# Changing a nanobody against a tetratricopeptide repeat protein

The target is a tetratricopeptide repeat protein from Bacillales, or possibly one domain of it.

Target sequence: MSVDQNLLGKVLEKEGKIDEAILLYEENVEKGFDGSFPYDRLSIIYRKQGKFADEIRILEKAISVFEKVNKQRPDRDPKLHQYKKRLEKAKKLME

Starting nanobody: DVQLQASGGGSVQAGGSLRLSCVASQNINTFIWMGWYRQVPGSQRERVALIGKSATVYAGSVEGRFTISRDNAKNSIYLQMNNLKPEDSAVYYCRANKGRSYWGQGTQVTVSS

Backbone model:
Amino acid sequence: MSVDQNLLGKVLEKEGKIDEAILLYEENVEKGFDGSFPYDRLSIIYRKQGKFADEIRILEKAISVFEKVNKQRPDRDPKLHQYKKRLEKAKKLME
Amino acid sequence: DVQLQASGGGSVQAGGSLRLSCVASQNINTFIWMGWYRQVPGSQRERVALIGKSATVYAGSVEGRFTISRDNAKNSIYLQMNNLKPEDSAVYYCRANKGRSYWGQGTQVTVSS
Repeated sequence: MSVDQNLLGKVLEKEGKIDEAILLYEENVEKGFDGSFPYDRLSIIYRKQGKFADEIRILEKAISVFEKVNKQRPDRDPKLHQYKKRLEKAKKLME
Repeated sequence: DVQLQASGGGSVQAGGSLRLSCVASQNINTFIWMGWYRQVPGSQRERVALIGKSATVYAGSVEGRFTISRDNAKNSIYLQMNNLKPEDSAVYYCRANKGRSYWGQGTQVTVSS
């Protein structure tokens, strides 16, 4: 897991290097990072870019990861709810 | 599935150059990203460079010396390694991601003092 990768991605976003930030977030997402940050950032970025298929892919991965985290973790259920709602909206936008 | 074939490794003296190649069995335009990783025995694989459709990212230890590139027509990515140092000696692996990752066989790079 790479918290440092998320921090570097955040710096790159602030510097306007969005595509570089995407690469770092995507690597962390592929590893199944068990915090919300890379999923939240990528889904927002892809929504702004109109890349709804990529947004959906990220939200589905986030749901898969958060269904497997400790059930007592305080952010688990709120994030699952949020991701599922965002997923439904994104799917409608692709229709 | 995706198959990746890495080549171009070898032995060189410090200060020398090598160029690694990785050929994919599928159109690389379909990948989210590709990259090069390296591993010294007893250590974890470490990221060297990543390449997407419009961006590259490098490890700090190689920035300015290594250049990752892609050639869509040849379904290949490359790693141009300049000013090589003994600490760059490792097995280099090509990686490609299409929702999940695929790894190539490694190619040995050995840099002598």

The target's site is helical and largely acidic, comprising Gln5, Asp19, Glu20, Leu23, Leu24, Glu26, Glu27, Glu30 and Arg57. Numbering runs sequentially along each chain and follows no antibody scheme. All structures and binding effects described here are computed, not measured.

Each variant alters the current lead, which is initially the starting nanobody, and its changes carry forward only if it takes the lead.

## p.Asn97Arg

Problem. Asn97, in the binder's CDR3 loop, grazes target Glu30. What happens with arginine there?

Solution. Predicted binding is far weaker, and no reliable complex emerges. Although the charges are complementary, arginine may be too large for this position.

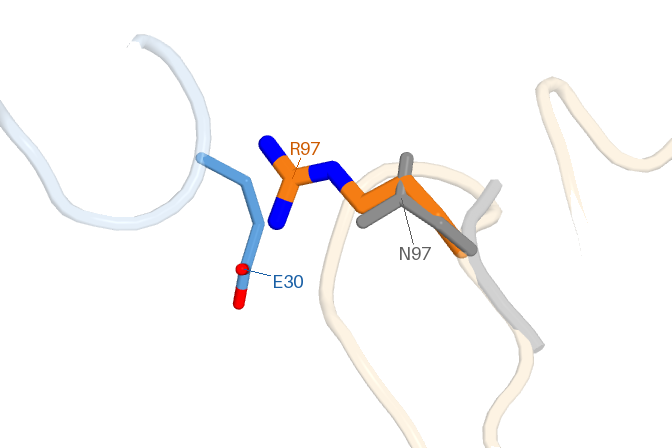
Binder change p.Asn97Arg beside target Glu30, with the old side chain gray, the new one orange and target residues blue. Throughout, dashed lines are the polar contacts of just the one model drawn; the text counts only contacts that most of the models share.

## p.Ser54Asn/p.Thr56Ser

Problem. In CDR2, Ser54 hydrogen-bonds to target Asp19, while Thr56 brushes target Glu20 and Leu23. How do asparagine and serine, respectively, compare?

Solution. The pair strengthens predicted binding, and this variant becomes the current lead. Asn54 rests against Asp19 without the hydrogen bond, and Ser56 keeps threonine's light contacts. Neither change can be credited alone.

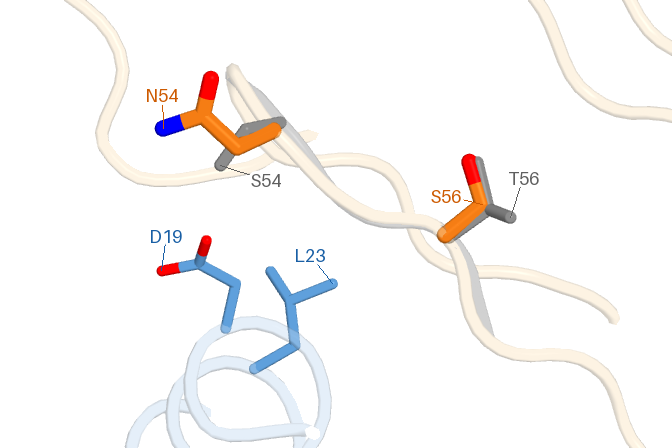
Changes p.Ser54Asn/p.Thr56Ser with target Asp19 and Leu23.

## p.Gly52Asp

Problem. Gly52 in CDR2 scarcely reaches target Leu23. What does aspartate do?

Solution. Predicted binding is about the same, so glycine stays. Asp52 lies against Leu23, but a carboxylate probably gains little from a hydrocarbon neighbor.

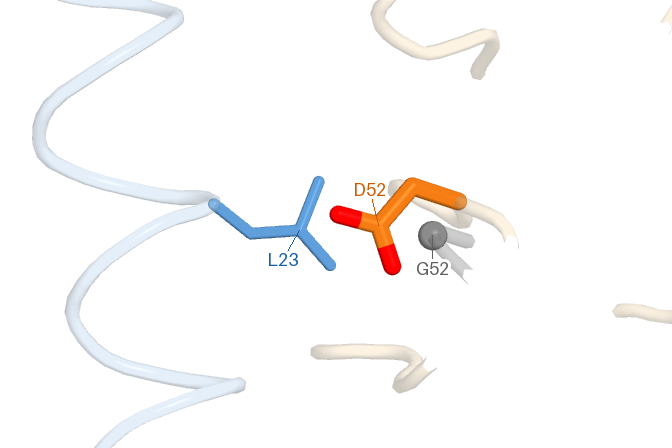
Change p.Gly52Asp with target Leu23.

## p.Gly99Glu

Problem. Gly99 in CDR3 has no lasting contact with the target. Does glutamate make a difference?

Solution. Hardly any appears in predicted binding. Glu99 also finds no steady partner, which may explain the tolerance. Nearby, binder Ser101 trades its hydrogen bond to target Glu30 for packing.

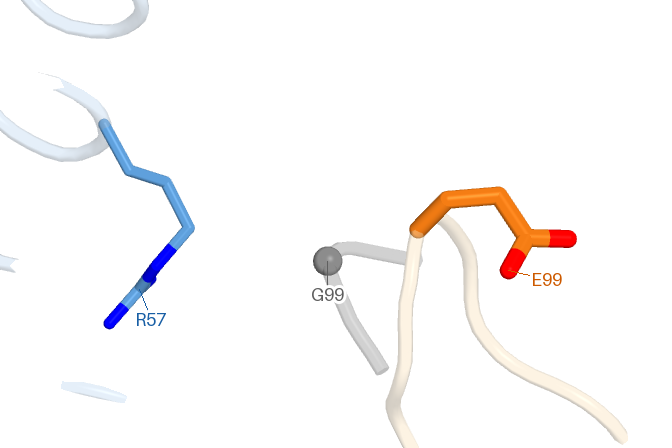
Change p.Gly99Glu with target Arg57.

## p.Ile51Arg

Problem. Ile51 in CDR2 only skims target Leu23. How does arginine fare?

Solution. This variant has weaker predicted binding. Arg51 still skims Leu23, while binder Asn54 loses its packing against target Asp19. Isoleucine may help support the loop from within, a role that suits a charged residue poorly.

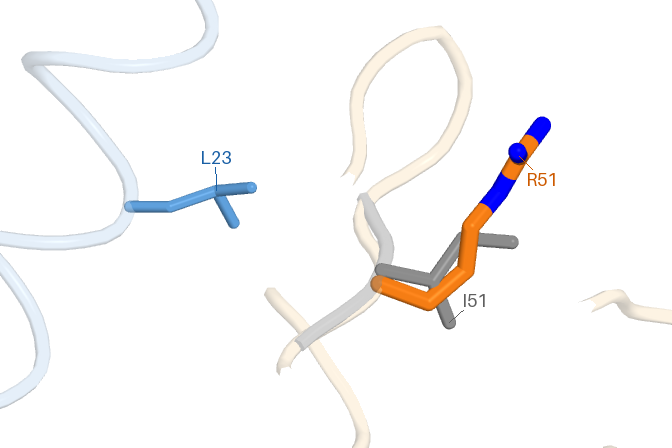
Change p.Ile51Arg with target Leu23.

## p.Ser101Gly

Problem. Ser101 in CDR3 hydrogen-bonds to target Glu30. What follows from removing its side chain?

Solution. Predicted binding is stronger, making this the current lead. Gly101 bonds to Glu30 through its backbone, and binder Trp33 and Asn97 now pack against that glutamate, although binder Leu50 loses its packing with target Leu23. Glycine may let the loop settle closer around Glu30.

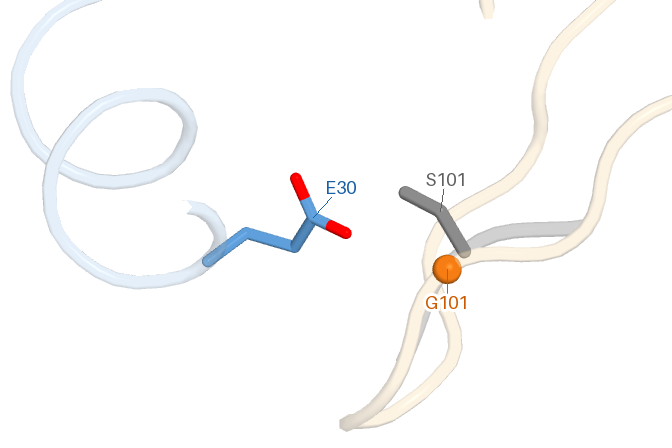
Change p.Ser101Gly with target Glu30.

## p.Arg100Val

Problem. Arg100 in CDR3 makes marginal contact with target Glu30. What is the effect of uncharged valine?

Solution. Predicted binding holds roughly level, and arginine stays. Val100 is just as peripheral, suggesting that the positive charge contributes little here.

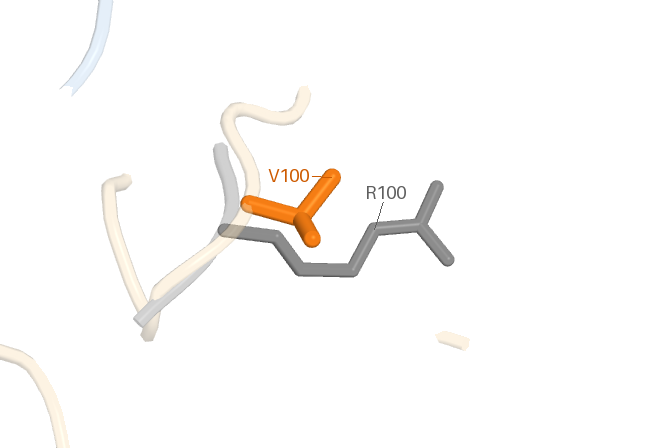
Change p.Arg100Val, with no target residue near enough to draw.

## p.Leu50His

Problem. Leu50 in CDR2 sits against target Glu27. How does histidine compare?

Solution. Histidine weakens predicted binding. It still meets Glu27, but binder Trp33 no longer packs there. Binder Val57 gains target Leu23, and binder Asn97 switches from packing to hydrogen bonding with target Glu30. A rigid, polar ring may fit less well than an aliphatic chain.

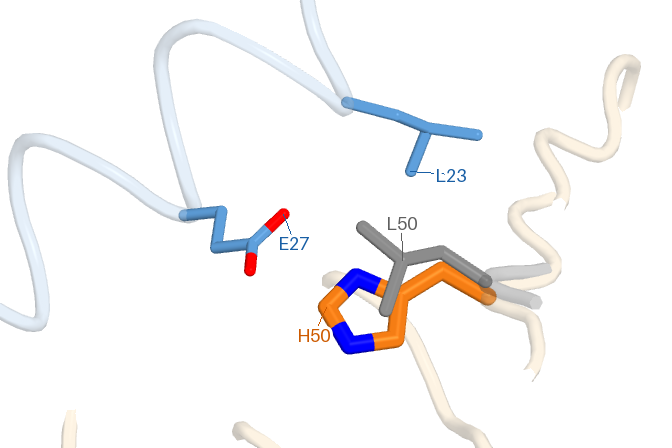
Change p.Leu50His with target Leu23 and Glu27.

## p.Val57Ile

Problem. Val57 in CDR2 packs against target Glu20 and Leu24. What does isoleucine's extra carbon do?

Solution. It leaves predicted binding essentially unchanged, so valine remains. Ile57 also reaches target Leu23, but an added contact need not bring an advantage.

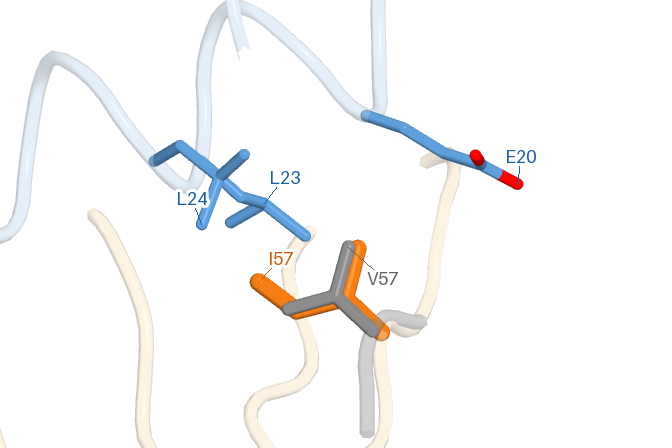
Change p.Val57Ile with target Glu20, Leu23 and Leu24.

## p.Gly52Pro/p.Asn97Val

Problem. Binder Gly52 grazes target Leu23, and binder Asn97 rests against target Glu30. What if they become proline and valine?

Solution. Predicted binding becomes much weaker, with no dependable bound arrangement. Proline could strain CDR2, and valine removes a polar group beside Glu30, but their effects cannot be separated.

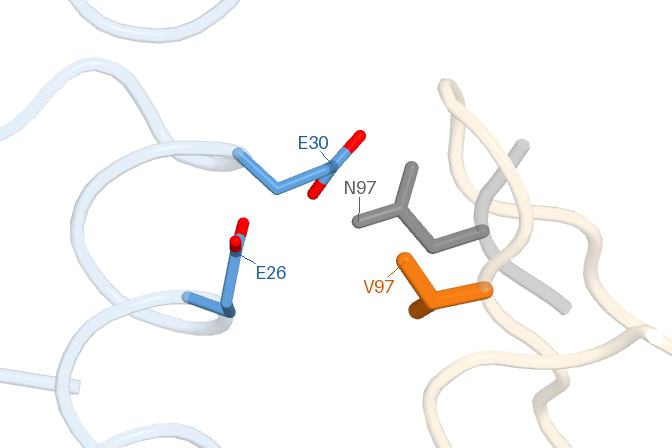
Change p.Asn97Val with target Glu26 and Glu30.

## p.Asn54Asp/p.Asn97Leu

Problem. Binder Asn54 and Asn97 lie against target Asp19 and Glu30, respectively. How do aspartate and leucine perform in their places?

Solution. Together they give far weaker predicted binding. Asp54 brings negative charge close to Asp19. Leu97 still meets Glu30, but binder Trp33 loses its packing there. Charge repulsion, the loss of the amide at 97, or both could be responsible.

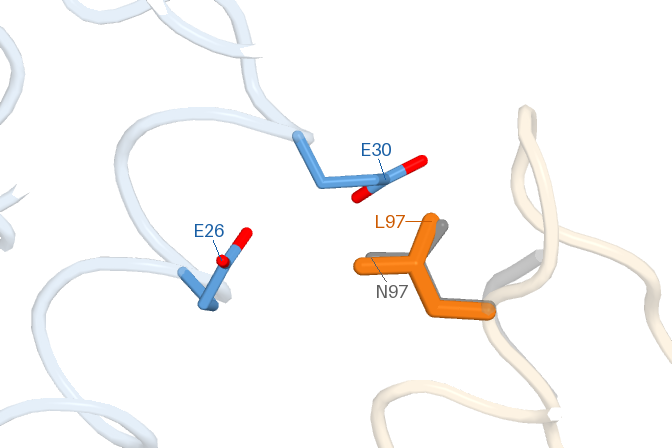
Change p.Asn97Leu with target Glu26 and Glu30.

## p.Leu50Val

Problem. Binder Leu50 leans on target Glu27. What comes of shortening it to valine?

Solution. Predicted binding is much weaker. Val50 loses the packing with Glu27 and only brushes target Leu23, while binder Asn97 gains a hydrogen bond to target Glu30. Valine is probably too short to fill the space.

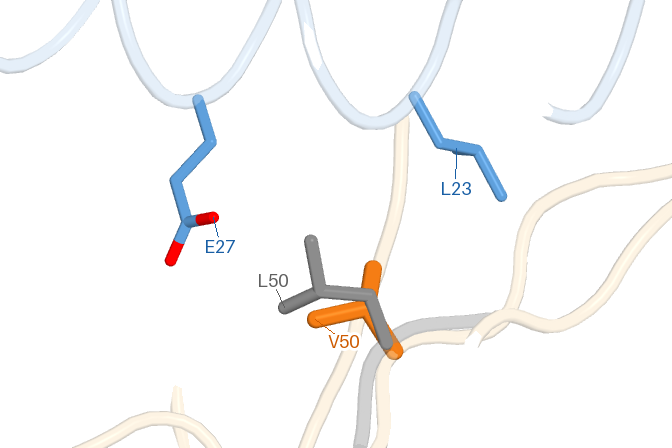
Change p.Leu50Val with target Leu23 and Glu27.

## p.Ile32Asn

Problem. Ile32 in CDR1 packs against target Glu26 and Arg57. How does polar asparagine fare?

Solution. Predicted binding is similar, and isoleucine is kept. Asn32 only grazes target Asp54 and Arg57. Binder Trp33, Tyr37 and Leu50 gain packing with target Glu26, Glu27 and Leu23, respectively, which may compensate.

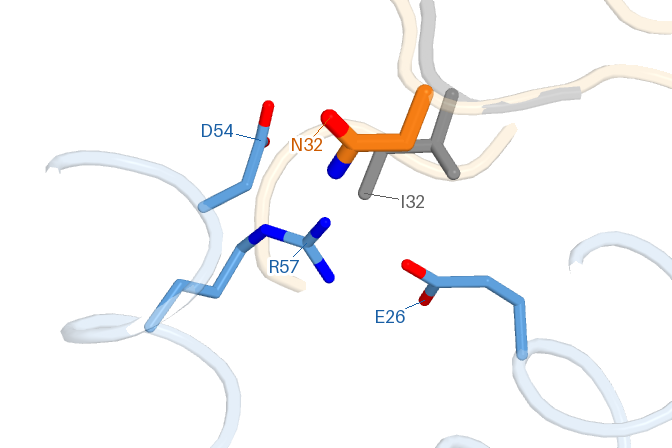
Change p.Ile32Asn with target Glu26, Asp54 and Arg57.

## p.Asn54Arg/p.Asn97Lys

Problem. Binder Asn54 and Asn97 touch the target's acidic Asp19 and Glu30. What happens when both become positively charged?

Solution. The result is far weaker predicted binding. Arg54 forms a salt bridge with Asp19 but also approaches the target's positive Lys51, while Lys97 packs against Glu30. Every variant replacing Asn97 has fared badly, which casts suspicion on lysine, though this pair does not isolate it.

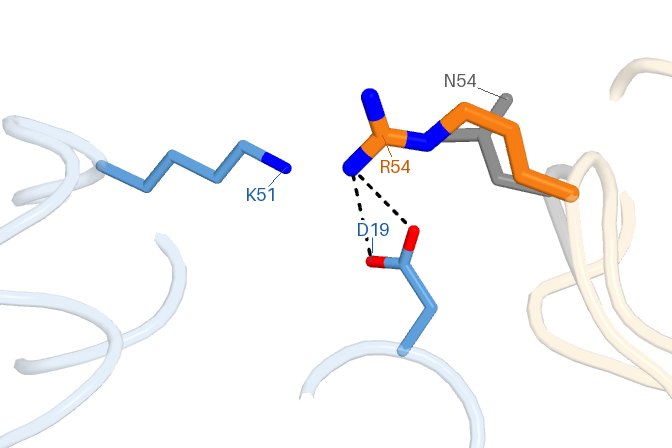
Change p.Asn54Arg with target Asp19 and Lys51.

## p.Gly52Arg

Problem. Binder Gly52 makes only faint contact with target Leu23. What does a long, positive side chain do here?

Solution. Predicted binding scarcely moves, so the current lead stands. Arg52 lies against target Asp19, Ile22 and Leu23, forming a salt bridge with Asp19. These gains may be offset because it and binder Lys53 sit near target Lys51, and binder Asn54 and Asn97 lose their packing.

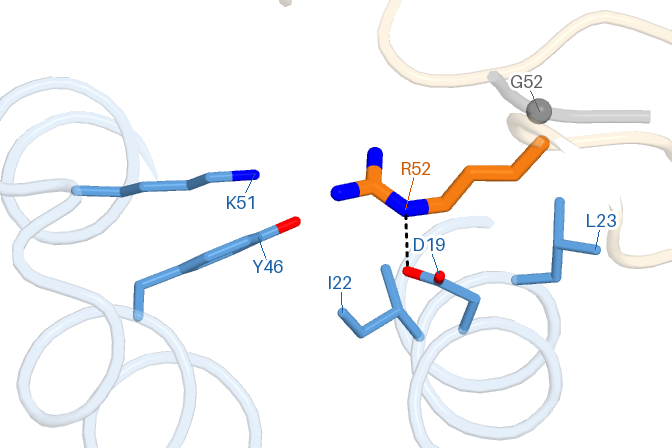
Change p.Gly52Arg with target Asp19, Ile22, Leu23, Tyr46 and Lys51.

## p.Gly101Leu

Problem. Binder Gly101 hydrogen-bonds through its backbone to target Glu30. How does leucine compare?

Solution. Leucine makes predicted binding far weaker, and the nanobody cannot be placed with confidence. Since glycine also outperforms serine, this position probably has little room or needs glycine's backbone freedom.

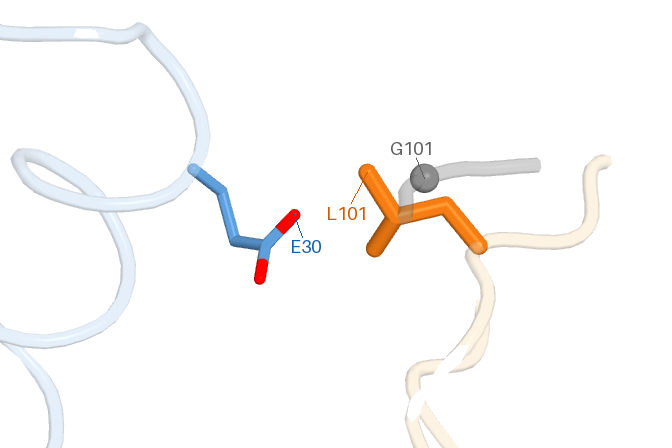
Change p.Gly101Leu with target Glu30.

## p.Leu50Arg

Problem. Binder Leu50 rests against target Glu27. What if arginine faces that acid instead?

Solution. Predicted binding is much weaker, with no trustworthy complex to inspect. A bulky, charged group may be hard to bury here, especially as binder Arg47 already pairs with Glu27.

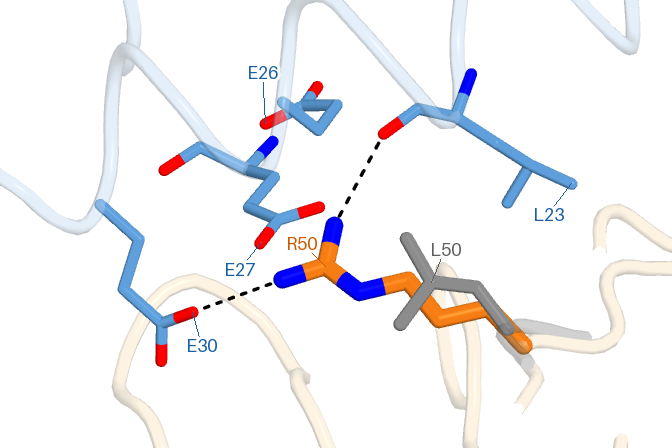
Change p.Leu50Arg with target Leu23, Glu26, Glu27 and Glu30.

## p.Leu50Met

Problem. Binder Leu50 meets target Glu27 with a branched side chain. What does unbranched methionine do?

Solution. Predicted binding is stronger, and this variant takes the lead. Met50 packs against both target Leu23 and Glu27. The shifts at binder Trp33, Val57 and Asn97 match those seen with histidine, so they cannot alone explain the gain. Methionine's flexible, nonpolar reach is the likelier reason.

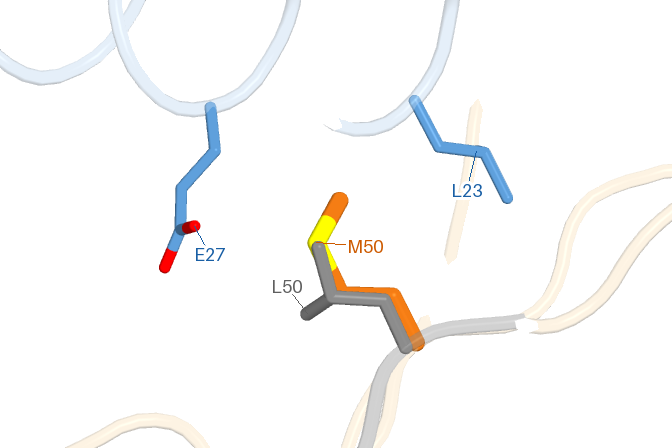
Change p.Leu50Met with target Leu23 and Glu27.

## p.Gly52Leu

Problem. Binder Gly52 lightly touches target Leu23. What follows from putting leucine there?

Solution. Predicted binding turns far weaker. Leu52 packs against target Asp19, Ile22 and Leu23, and binder Trp33 gains target Glu26, while binder Asn54 loses its packing with Asp19. Arginine makes similar contacts and also disturbs Asn54 without a net penalty, so the contacts do not readily explain this result.

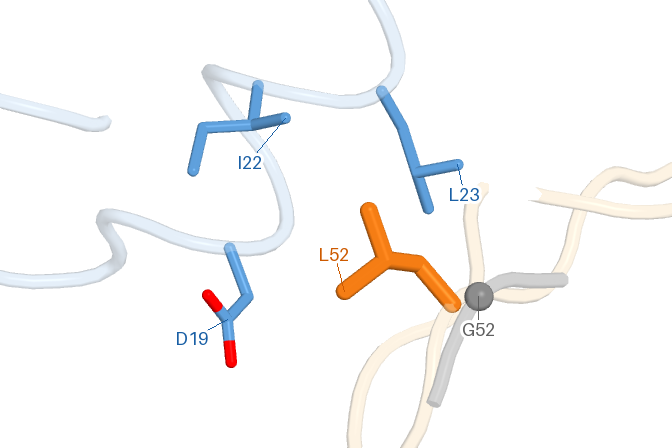
Change p.Gly52Leu with target Asp19, Ile22 and Leu23.

## The design with p.Leu50Met/p.Ser54Asn/p.Thr56Ser/p.Ser101Gly

The best design carries these four changes. Its predicted binding is far stronger than the starting nanobody's, and its interface is modelled with confidence.

Final sequence: DVQLQASGGGSVQAGGSLRLSCVASQNINTFIWMGWYRQVPGSQRERVAMIGKNASVYAGSVEGRFTISRDNAKNSIYLQMNNLKPEDSAVYYCRANKGRGYWGQGTQVTVSS

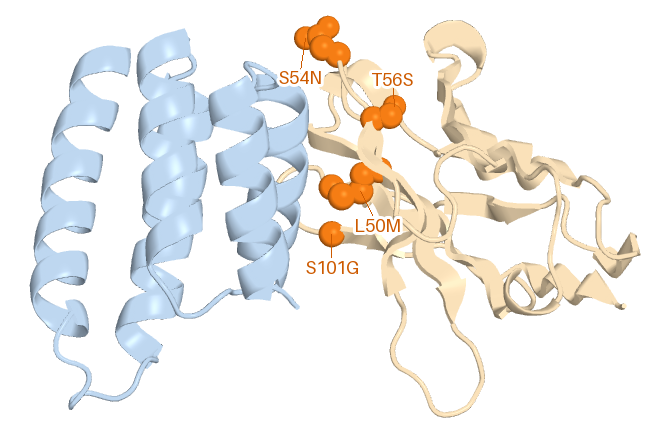
The final complex, with the target pale blue, the binder pale orange and the side chains that differ from the start as orange spheres.

## What this target wants

The predictions favor packing around target Leu23, supplied by binder Trp33, Met50 and Val57, alongside well-placed polar partners. Binder Tyr37 and Arg47 engage target Glu27, Arg47 also bonds to target Gln5, and binder Arg95 and Asn97 hold target Glu30. The roles of Trp33, Tyr37, Arg47 and Arg95 rest on modelled contacts alone, since no variant changes them.

In the binder, the favored side chains are flexible, nonpolar methionine at 50 and compact, polar asparagine at 97, with glycine at 101 and the Asn54/Ser56 pair. Positions 32, 57, 99 and 100 each tolerate the one change tried.

The predictions argue against valine, histidine or arginine at 50, arginine at 51, leucine at 52 or 101, and replacing Asn97. Although the site is acidic, no variant adding positive charge strengthens predicted binding, so fit appears to matter more than extra charge.